Designing an antibody against an iron-sulfur cluster assembly protein

The target is an iron-sulfur cluster assembly protein from Cytophagia, or possibly one domain of it. The binder is an antibody Fv with a heavy and a light chain, each numbered sequentially as shown.

Target sequence: MENPIQITDKAKLEIVTTLEANKIPDTYGLRVGLRGGGCSGTFLLGFDTASDADQVYKIDGIKVIIDKRHLMYVLGVLVDYEEGMNGSGYTVSSLEKK

Starting design: VH: EVQLLESGGGLVRPGGSLRLSCAASEFPIGFNVMVWVRQAPGKGLEWVSAINVPQNQPYYADSVKSRFTISRDNSKNTLYLQMNSLRAEDTAVYYCARLSLRRSLAIDLWGRGTLVTVSS VL: QSVLTQPPSVSAAPGQKVAVSCSGSSSNIGAYAVSWYQQLPGTAPKLLIYDDNKRPSGIPDRFSGSKSGTSATLGITGLQTGDEADYYCGTEDSITDETVFGGGTRLTVL

Co-folded model of the target and the binder:
């Protein structure tokens, strides 16, 4: 399995722009995770560094960090970026088919 | 330096409104789970509201639901709490704070707080 | 009406040790990592312990945390007068989907 998640071109551009604008060190990557247990459907995003508890991927030049405990729950997730009622922001959705 | 600075507190009568602001320095507020925590005079800490990164999903304590609205403006790097229909029990110091994902959602950064007094 | 239960106060002499307890349930301490916060008089809280037992940079090792079942404990050894503060435990709660705190414990160093 090459890439556990997908990142749209809009999200990639926003991630790169944000990392550069805020001078975020190269040791940071995009963390994709879950709040609490695995069944809530509530995804979390943030910039973070990795530890031994994480699996690290390189997806379209973006370092992606996923806690090993979350891997099976985040497979097939799409990270996008869009305008919304609560302002501009990332979206995280499941692309899972039957 | 990495910091949070709240403003907008003050004295207001019951039924009134206030808007709190929280300016973040040297980290992107839009890439962090942000929270409001309040502390009534002489009392403990009480979680009030949070805003998640995906979809800017907001969360509220039952005691403030429908009266308070959390939001942020990433271009200004600022978090907001709109407080409507204020009550005496809303009197507190309001802290802006940041949750750390790698620290299992512990609060790793707190603002100085801003005092809201709701009194007739 | 704190979700997590802490004693209202603890005290000990300088150089001694003290433990602050935090009691919760299977929906909070039993399910999620516990953090501890120090609030010195007139200041904002500061993170003291995260992930049950880890210290952020700058916190001396005389502060420690542990968790067993639905209870957590903050340990402080080598007490100093500068440790007089309120201490709060915090965690997540799966029933409310909220961050929850203990009622706080006032430490006095006699």
């Amino acid at each position: 399995m090459e890439n556990p998640i997908q990142i749209t071109d809009k999200a990639k551009l926003e991630i790169v722009t944000t990392l550069e604008a805020n001078k975020i060190p190269d040791t940071y990557g995009l963390r994709v995770g879950l709040r609490g247990g695995g069944c809530s459907g509530t995804f979390l995003l943030g910039f973070d560094t990795a530890s031994d508890a994480d699996q690290v991927y390189k997806i379209d030049g973006i370092k992606v960090i996923i806690d090993k405990r979350h891997l099976m729950y985040v497979l097939g997730v799409l990270v996008d970026y869009e305008e919304g009622m609560n302002g501009s922001g990332y979206t995280v959705s499941s692309l899972e088919k039957k | 330096e990495v910091q949070l600075l709240e403003s907008g507190g003050g004295l207001v009568r019951p039924g009134g409104s206030l808007r709190l602001s929280c300016a973040a320095s040297e980290f992107p507020i839009g890439f962090n789970v942000m929270v409001w925590v309040r502390q009534a005079p002489g009392k403990g800490l009480e979680w009030v509201s949070a805003i998640n990164v995906p979809q800017n999903q907001p969360y509220y304590a039952d005691s403030v639901k429908s009266r308070f609205t959390i939001s942020r403006d990433n271009s200004k790097n600022t978090l907001y709490l709109q407080m409507n229909s204020l009550r005496a029990e809303d009197t507190a110091v309001y802290y802006c704070a940041r949750l750390s994902l790698r620290r299992s959602l512990a609060i790793d950064l707190w603002g100085r707080g801003t005092l809201v007094t709701v009194s007739s | 009406q704190s979700v997590l239960t802490q004693p209202p106060s603890v005290s000990a002499a300088p150089g001694q040790k003290v433990a602050v307890s935090c009691s919760g349930s299977s929906s909070n301490i039993g399910a999620y990592a516990v953090s501890w916060y120090q609030q010195l008089p007139g200041t904002a809280p500061k993170l003291l312990i995260y992930d049950d037992n880890k210290r952020p940079s700058g916190i001396p090792d005389r502060f420690s945390g542990s968790k067993s079942g639905t209870s957590a404990t903050l340990g402080i050894t080598g007490l100093q007068t500068g440790d007089e503060a309120d201490y709060y435990c915090g965690t997540e709660d799966s029933i409310t989907d909220e961050t929850v705190f203990g009622g706080g414990t006032r430490l006095t160093v006699l």

The target site spans strand residues, including R31, R35, L44 to D48 and Y90, helical residues T18, L19, N22 and R69, and loop residues such as I24, G36 and T49. All structures and binding effects here, however plausible, are computed rather than measured. Each variant is built on the best design so far, the incumbent, and compared with it. The first incumbent is the starting design, which has no reliable modelled pose.

1. Where does the light D97N variant stand relative to the incumbent in predicted binding? Result: level with it. The replacement removes a negative charge from CDR-L3 with little change in size. Neither design settles convincingly on the target, so there are no contacts to compare, and the incumbent stays.

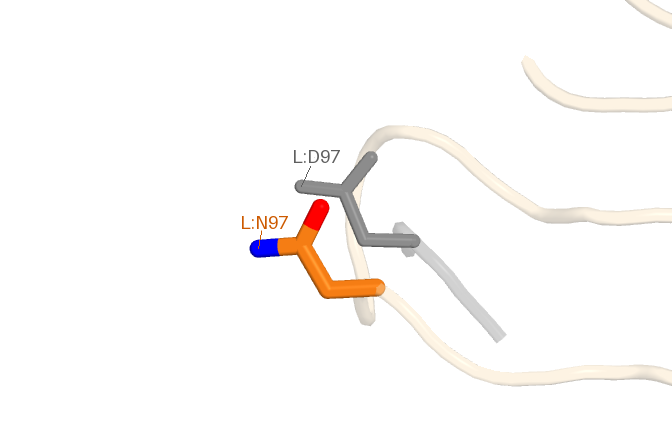
Light D97N, with the old side chain gray and the new one orange; target residues, blue in these close-ups, are too distant to appear here. Only one of the repeated predictions is pictured each time, with dashes for its possible hydrogen bonds; the discussion ignores those that don't recur across predictions.

2. Is predicted binding stronger or weaker with heavy V53I? Result: weaker. Isoleucine adds a carbon to this branched CDR-H2 side chain. The pose remains uncertain, so contacts cannot explain the loss, and valine stays.

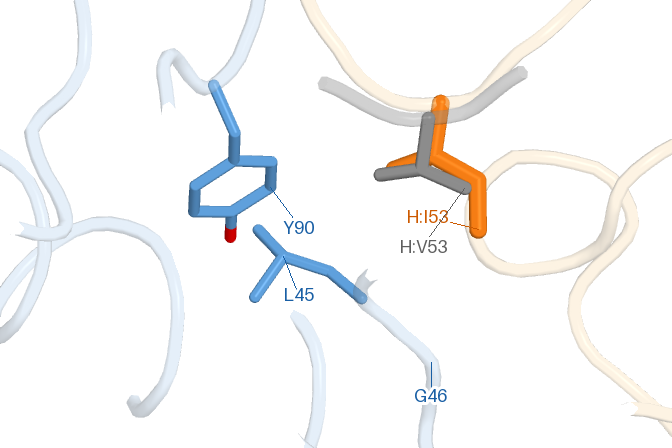
Heavy V53I with target L45, G46 and Y90.

3. True or false: the variant with heavy P54A and heavy Q55G is predicted to bind about as well as the incumbent? Result: false; it is predicted to bind worse. Losing a proline and gaining a glycine may loosen CDR-H2, but no dependable pose supports that inference. The pair is dropped.

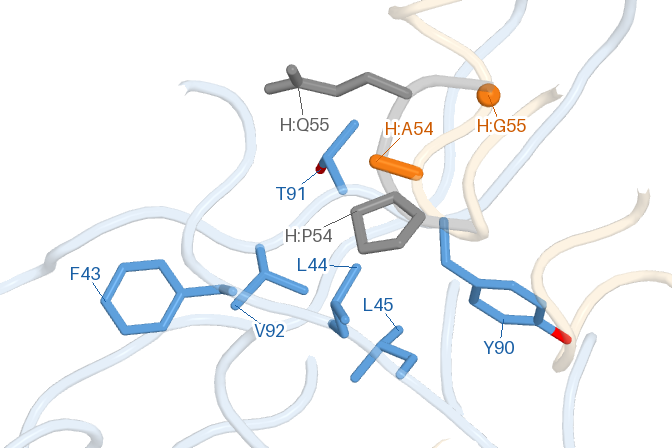
Heavy P54A and Q55G with target L44, L45, Y90 and V92.

4. How is predicted binding affected by heavy P54A with heavy R102K? Result: positively. A credible pose appears for the first time. Heavy K102, in CDR-H3, lies against target R31, D48 and T49, and hydrogen-bonds to both the side chain and backbone of T49. Heavy A54 only grazes target Y90. Lysine's slimmer tip may suit this polar patch better than arginine's, though neither replacement is isolated. Both are carried forward.

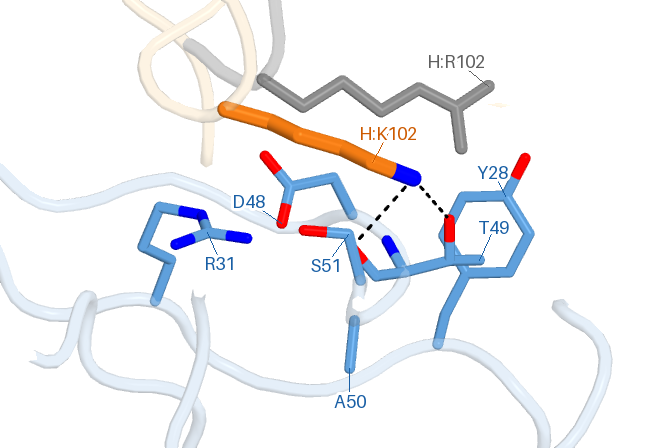
Heavy R102K with target R31, D48 and T49.

5. Where do heavy V53N and heavy L101Y together leave predicted binding? Result: behind the incumbent. Heavy V53 rests on target L45 and Y90, and heavy L101 on target R31, L44 and L45. The variant has no trustworthy pose. A polar amide or a bulky ring could each disturb this largely nonpolar patch, and neither is kept.

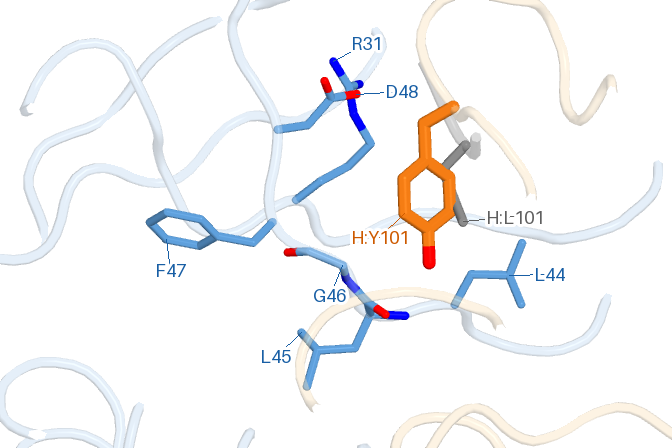
Heavy L101Y with target R31, L44 and L45.

6. Stronger or weaker: what is predicted for heavy N52A with light Y32N? Result: stronger. Heavy 52 gives up a faint contact with target L44, and light 32, in CDR-L1, goes from packing against target G36 to brushing it. Elsewhere, heavy F31 gains contact with target L19. Smaller side chains may let the antibody seat better, but the credit cannot be divided. This variant becomes the incumbent.

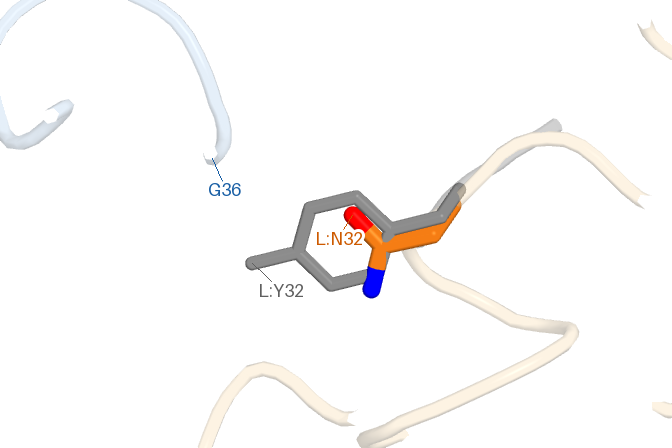
Light Y32N with target G36.

7. The variant with heavy L105V and light E98D is expected to match the incumbent in binding: true or false? Result: false; it is expected to bind far worse. Heavy L105 lies against target R35 and L44, while light E98 just reaches R35. With both shortened, the pose becomes unreliable. Reach may matter here even when chemical character is preserved. The incumbent stays.

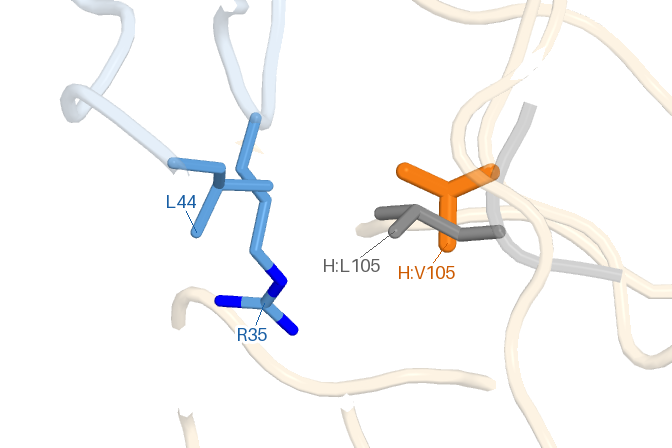
Heavy L105V with target R35 and L44.

8. What do heavy V53I and heavy N56D do to modelled binding? Result: they weaken it greatly. Heavy I53 touches target L45 and Y90, just as valine does. Heavy N56 packs against target N86 and hydrogen-bonds to its backbone, whereas D56 merely skims target S88. Aspartate lacks asparagine's hydrogen-bond donor, which could matter, but V53I is also unfavorable alone in variant 2. Both are discarded.

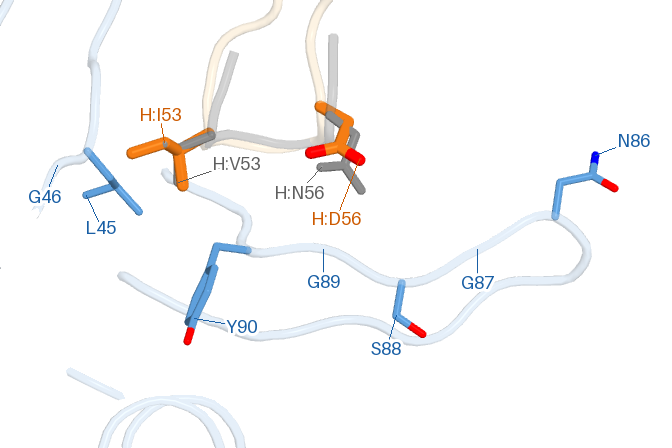
Heavy V53I and N56D with target L45, N86, S88 and Y90.

9. Where does the variant with heavy V53L and light T99I stand in predicted binding? Result: behind the incumbent. Heavy L53 keeps target L45 and Y90 and adds G46, and light E92 gains a hydrogen bond to the backbone of target G36. Light 99 loses only a marginal contact with target R35. The contacts do not readily explain the decline, and the incumbent stays.

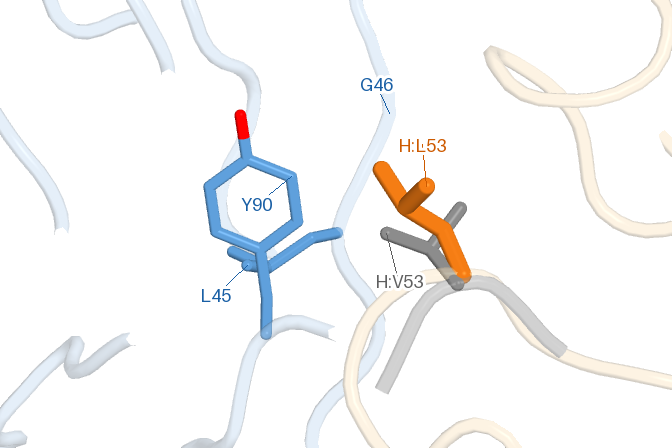
Heavy V53L with target L45, G46 and Y90.

10. Is computed binding stronger or weaker with heavy A54Y and heavy L101T? Result: much weaker. Heavy A54 sits at the fringe of target Y90 and V92, and heavy L101 covers target R31, L44 and L45. No convincing pose survives. Tyrosine may crowd the first spot, or the short, polar threonine may leave the second underfilled. Neither is retained.

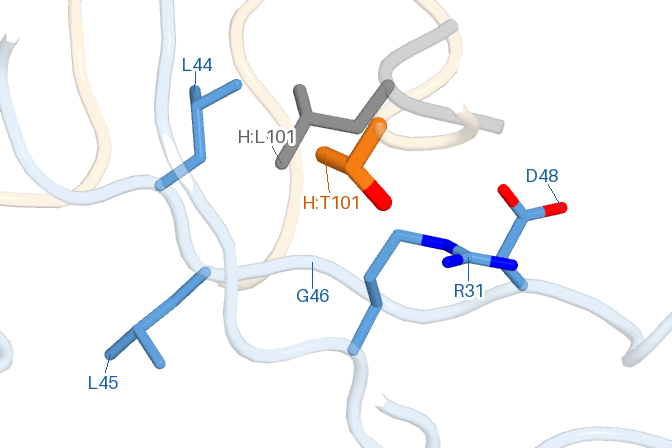
Heavy L101T with target R31, L44 and L45.

11. True or false: heavy F31N leaves predicted binding about the same? Result: false; it makes it worse. Heavy F31, in CDR-H1, packs against target T18, L19 and F47. Asparagine keeps the F47 contact and the backbone-to-backbone hydrogen bond with it, but loses the helical T18 and L19. This lone replacement suggests that the ring earns its place by bridging helix and strand. Phenylalanine stays.

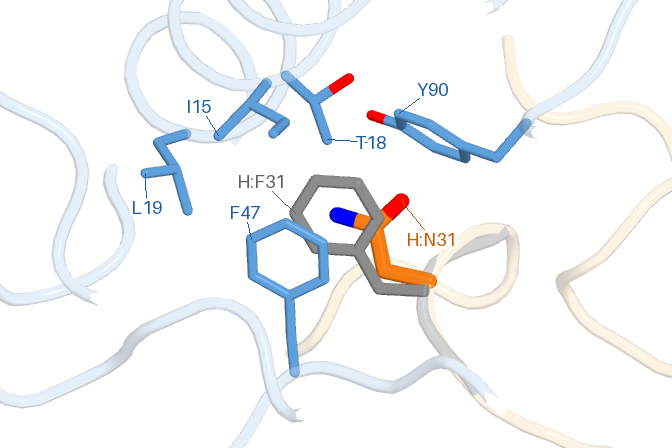
Heavy F31N with target T18, L19 and F47.

12. How does predicted binding respond to heavy F31Y with heavy L101F? Result: very negatively. The incumbent's contacts with target T18, L19 and F47 at heavy 31, and with target R31, L44 and L45 at heavy 101, give way to an uncertain pose. Both side chains grow, so crowding is plausible, as is an awkwardly buried hydroxyl. The pair is dropped.

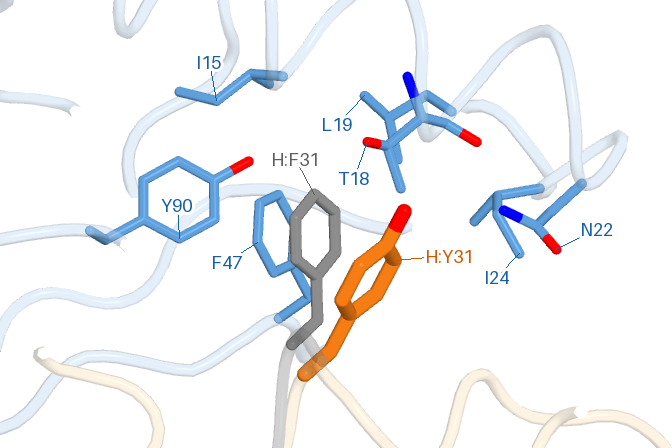
Heavy F31Y with target T18, L19, I24 and F47.

13. Where does light D97N, made on the present incumbent, stand in predicted binding? Result: ahead of it. Light 97 keeps the hydrogen bond from its backbone to target R35, and asparagine also packs against that arginine. The closer fit may outweigh the loss of a complementary charge. The same replacement makes no clear difference in variant 1, perhaps because there is no settled interface to improve. Light N97 is carried forward.

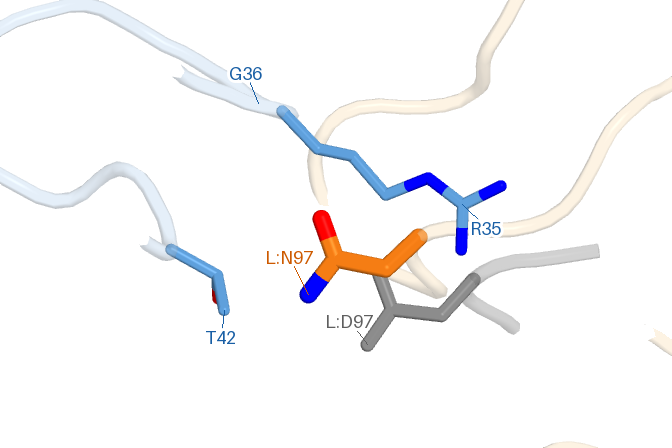
Light D97N with target R35, G36 and T42.

14. Stronger or weaker: what is expected of binding with heavy V53T and light N97E? Result: far weaker. Heavy T53 stays on target L45 and adds a hydrogen bond to its backbone, but light E97 loses both the hydrogen bond and the close packing with target R35. The pose shifts: heavy P28 trades target N22 for T18 and F47, while heavy F31 gains target I15 but loses I24 and its backbone bond with F47. The new contacts apparently do not repay these losses, and the incumbent stays.

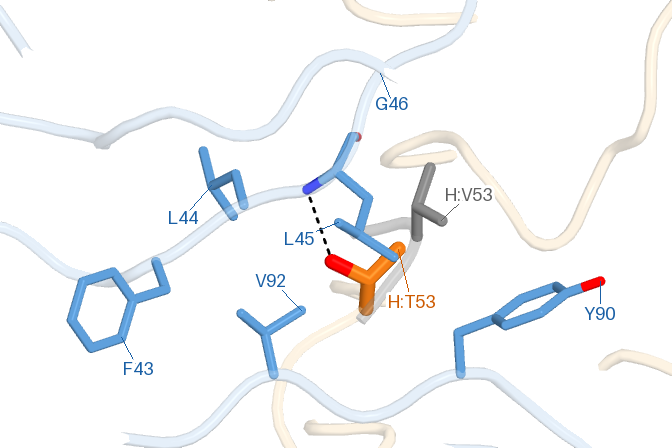
Heavy V53T with target L44, L45 and Y90.

15. The heavy K102N variant and the incumbent are predicted to bind about equally: true or false? Result: false; the variant is predicted to bind far worse. Heavy K102 lies along target R31 and T49 and hydrogen-bonds to T49. With asparagine, the pose is no longer dependable. Since arginine also gives an uncertain pose in the earlier designs, lysine's particular reach and tip probably matter beyond charge alone. It stays.

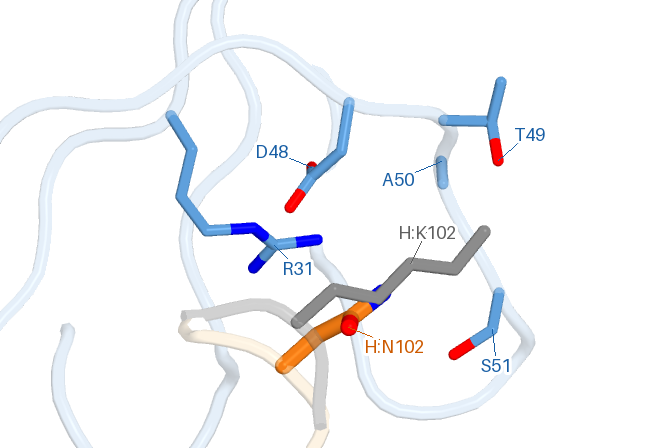
Heavy K102N with target R31, D48 and T49.

16. How is modelled binding affected by heavy F31I with heavy L99I? Result: negatively. Heavy I31 keeps target T18, F47 and the backbone bond, and gains Y90, but loses L19, I24 and Y28. Heavy 99 loses a slight touch on target R35. As the pose moves, heavy P28 exchanges target N22 for F47, heavy V53 gains target Y90, and heavy A54 leaves target L45. Isoleucine seems unable to fill the ring's space, though the second replacement may contribute. Neither is kept.

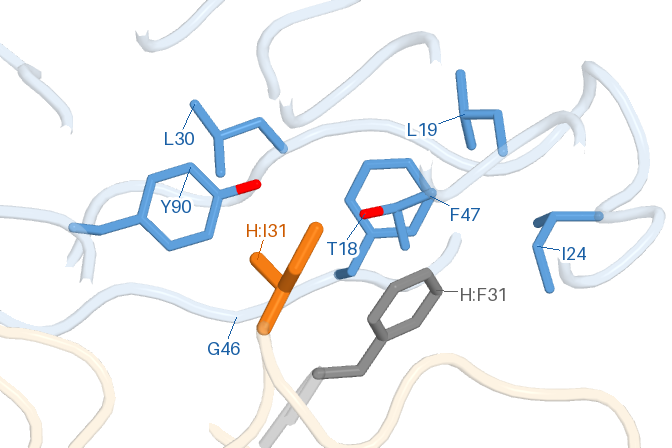
Heavy F31I with target T18, L19, I24, F47 and Y90.

17. Where does the heavy P28L variant stand against the incumbent in predicted binding? Result: level with it. In CDR-H1, proline touches target N22 and I24, while leucine touches only N22. Elsewhere, light S94 gains a hydrogen bond to the backbone of target G37. The changes may roughly cancel, and the incumbent stays.

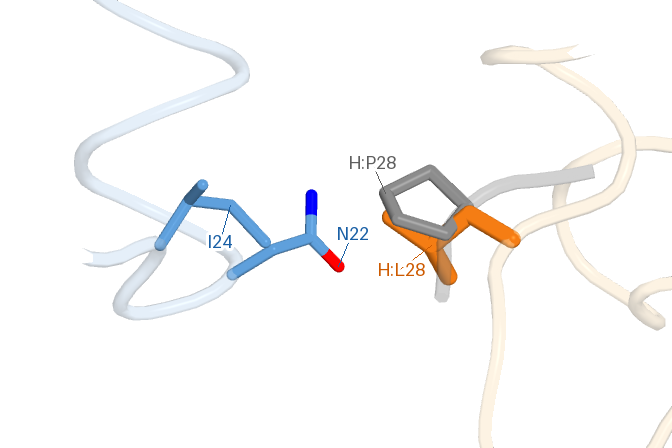
Heavy P28L with target N22 and I24.

18. Is predicted binding stronger or weaker with heavy P28L and heavy A52E? Result: stronger. Here heavy L28 keeps both target N22 and I24. Where heavy A52 hardly reaches target L44, glutamate packs against it and forms a salt bridge with target R35. Light E92 also gains packing on R35. Because P28L alone is about neutral, the gain points to A52E, at least alongside leucine. Both are carried forward.

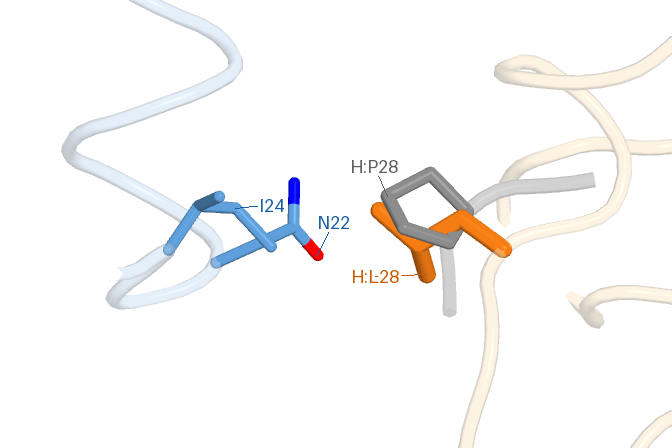
Heavy P28L with target N22 and I24.

Variant 18 is the best design overall, with a confidently modelled interface and far better predicted binding than the start. It carries heavy P28L, N52E (by way of alanine), P54A and R102K, and light Y32N and D97N.

Final design: VH: EVQLLESGGGLVRPGGSLRLSCAASEFLIGFNVMVWVRQAPGKGLEWVSAIEVAQNQPYYADSVKSRFTISRDNSKNTLYLQMNSLRAEDTAVYYCARLSLKRSLAIDLWGRGTLVTVSS VL: QSVLTQPPSVSAAPGQKVAVSCSGSSSNIGANAVSWYQQLPGTAPKLLIYDDNKRPSGIPDRFSGSKSGTSATLGITGLQTGDEADYYCGTEDSITNETVFGGGTRLTVL

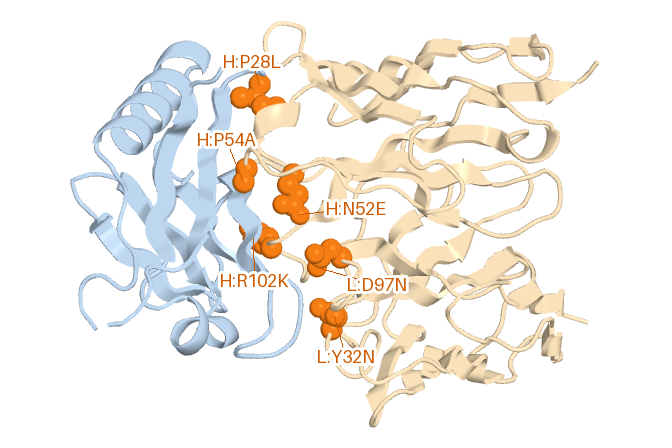
The whole final complex, with the target pale blue, the binder pale orange and side chains that differ from the start as orange spheres.

What does this target want from a binder? The predictions favor well-fitted nonpolar side chains at the core. Phenylalanine at heavy 31 bridges target T18, L19, I24, Y28 and F47. Valine at heavy 53, alanine at heavy 54 and leucines at heavy 101 and 105 cover target L44 and L45. Heavy 28 accepts proline or leucine.

Around that core, the predictions favor precisely placed polar groups. Lysine at heavy 102 hydrogen-bonds to target T49. Target R35 takes salt bridges from glutamates at heavy 52 and light 92, but prefers neutral asparagine at light 97. In the final model, heavy Q55 pairs backbones with target Y90, light N32 bonds to the backbone of target G36, and heavy S104 and light D51 engage target R69. Light K54 puts a like charge near R69, an untested possible liability.

The predictions argue against shortening heavy K102, replacing heavy F31, or assuming that any acid near target R35 will help. Every variant altering heavy V53, L101 or L105 also falls behind, though most of these carry a second replacement that may share the blame.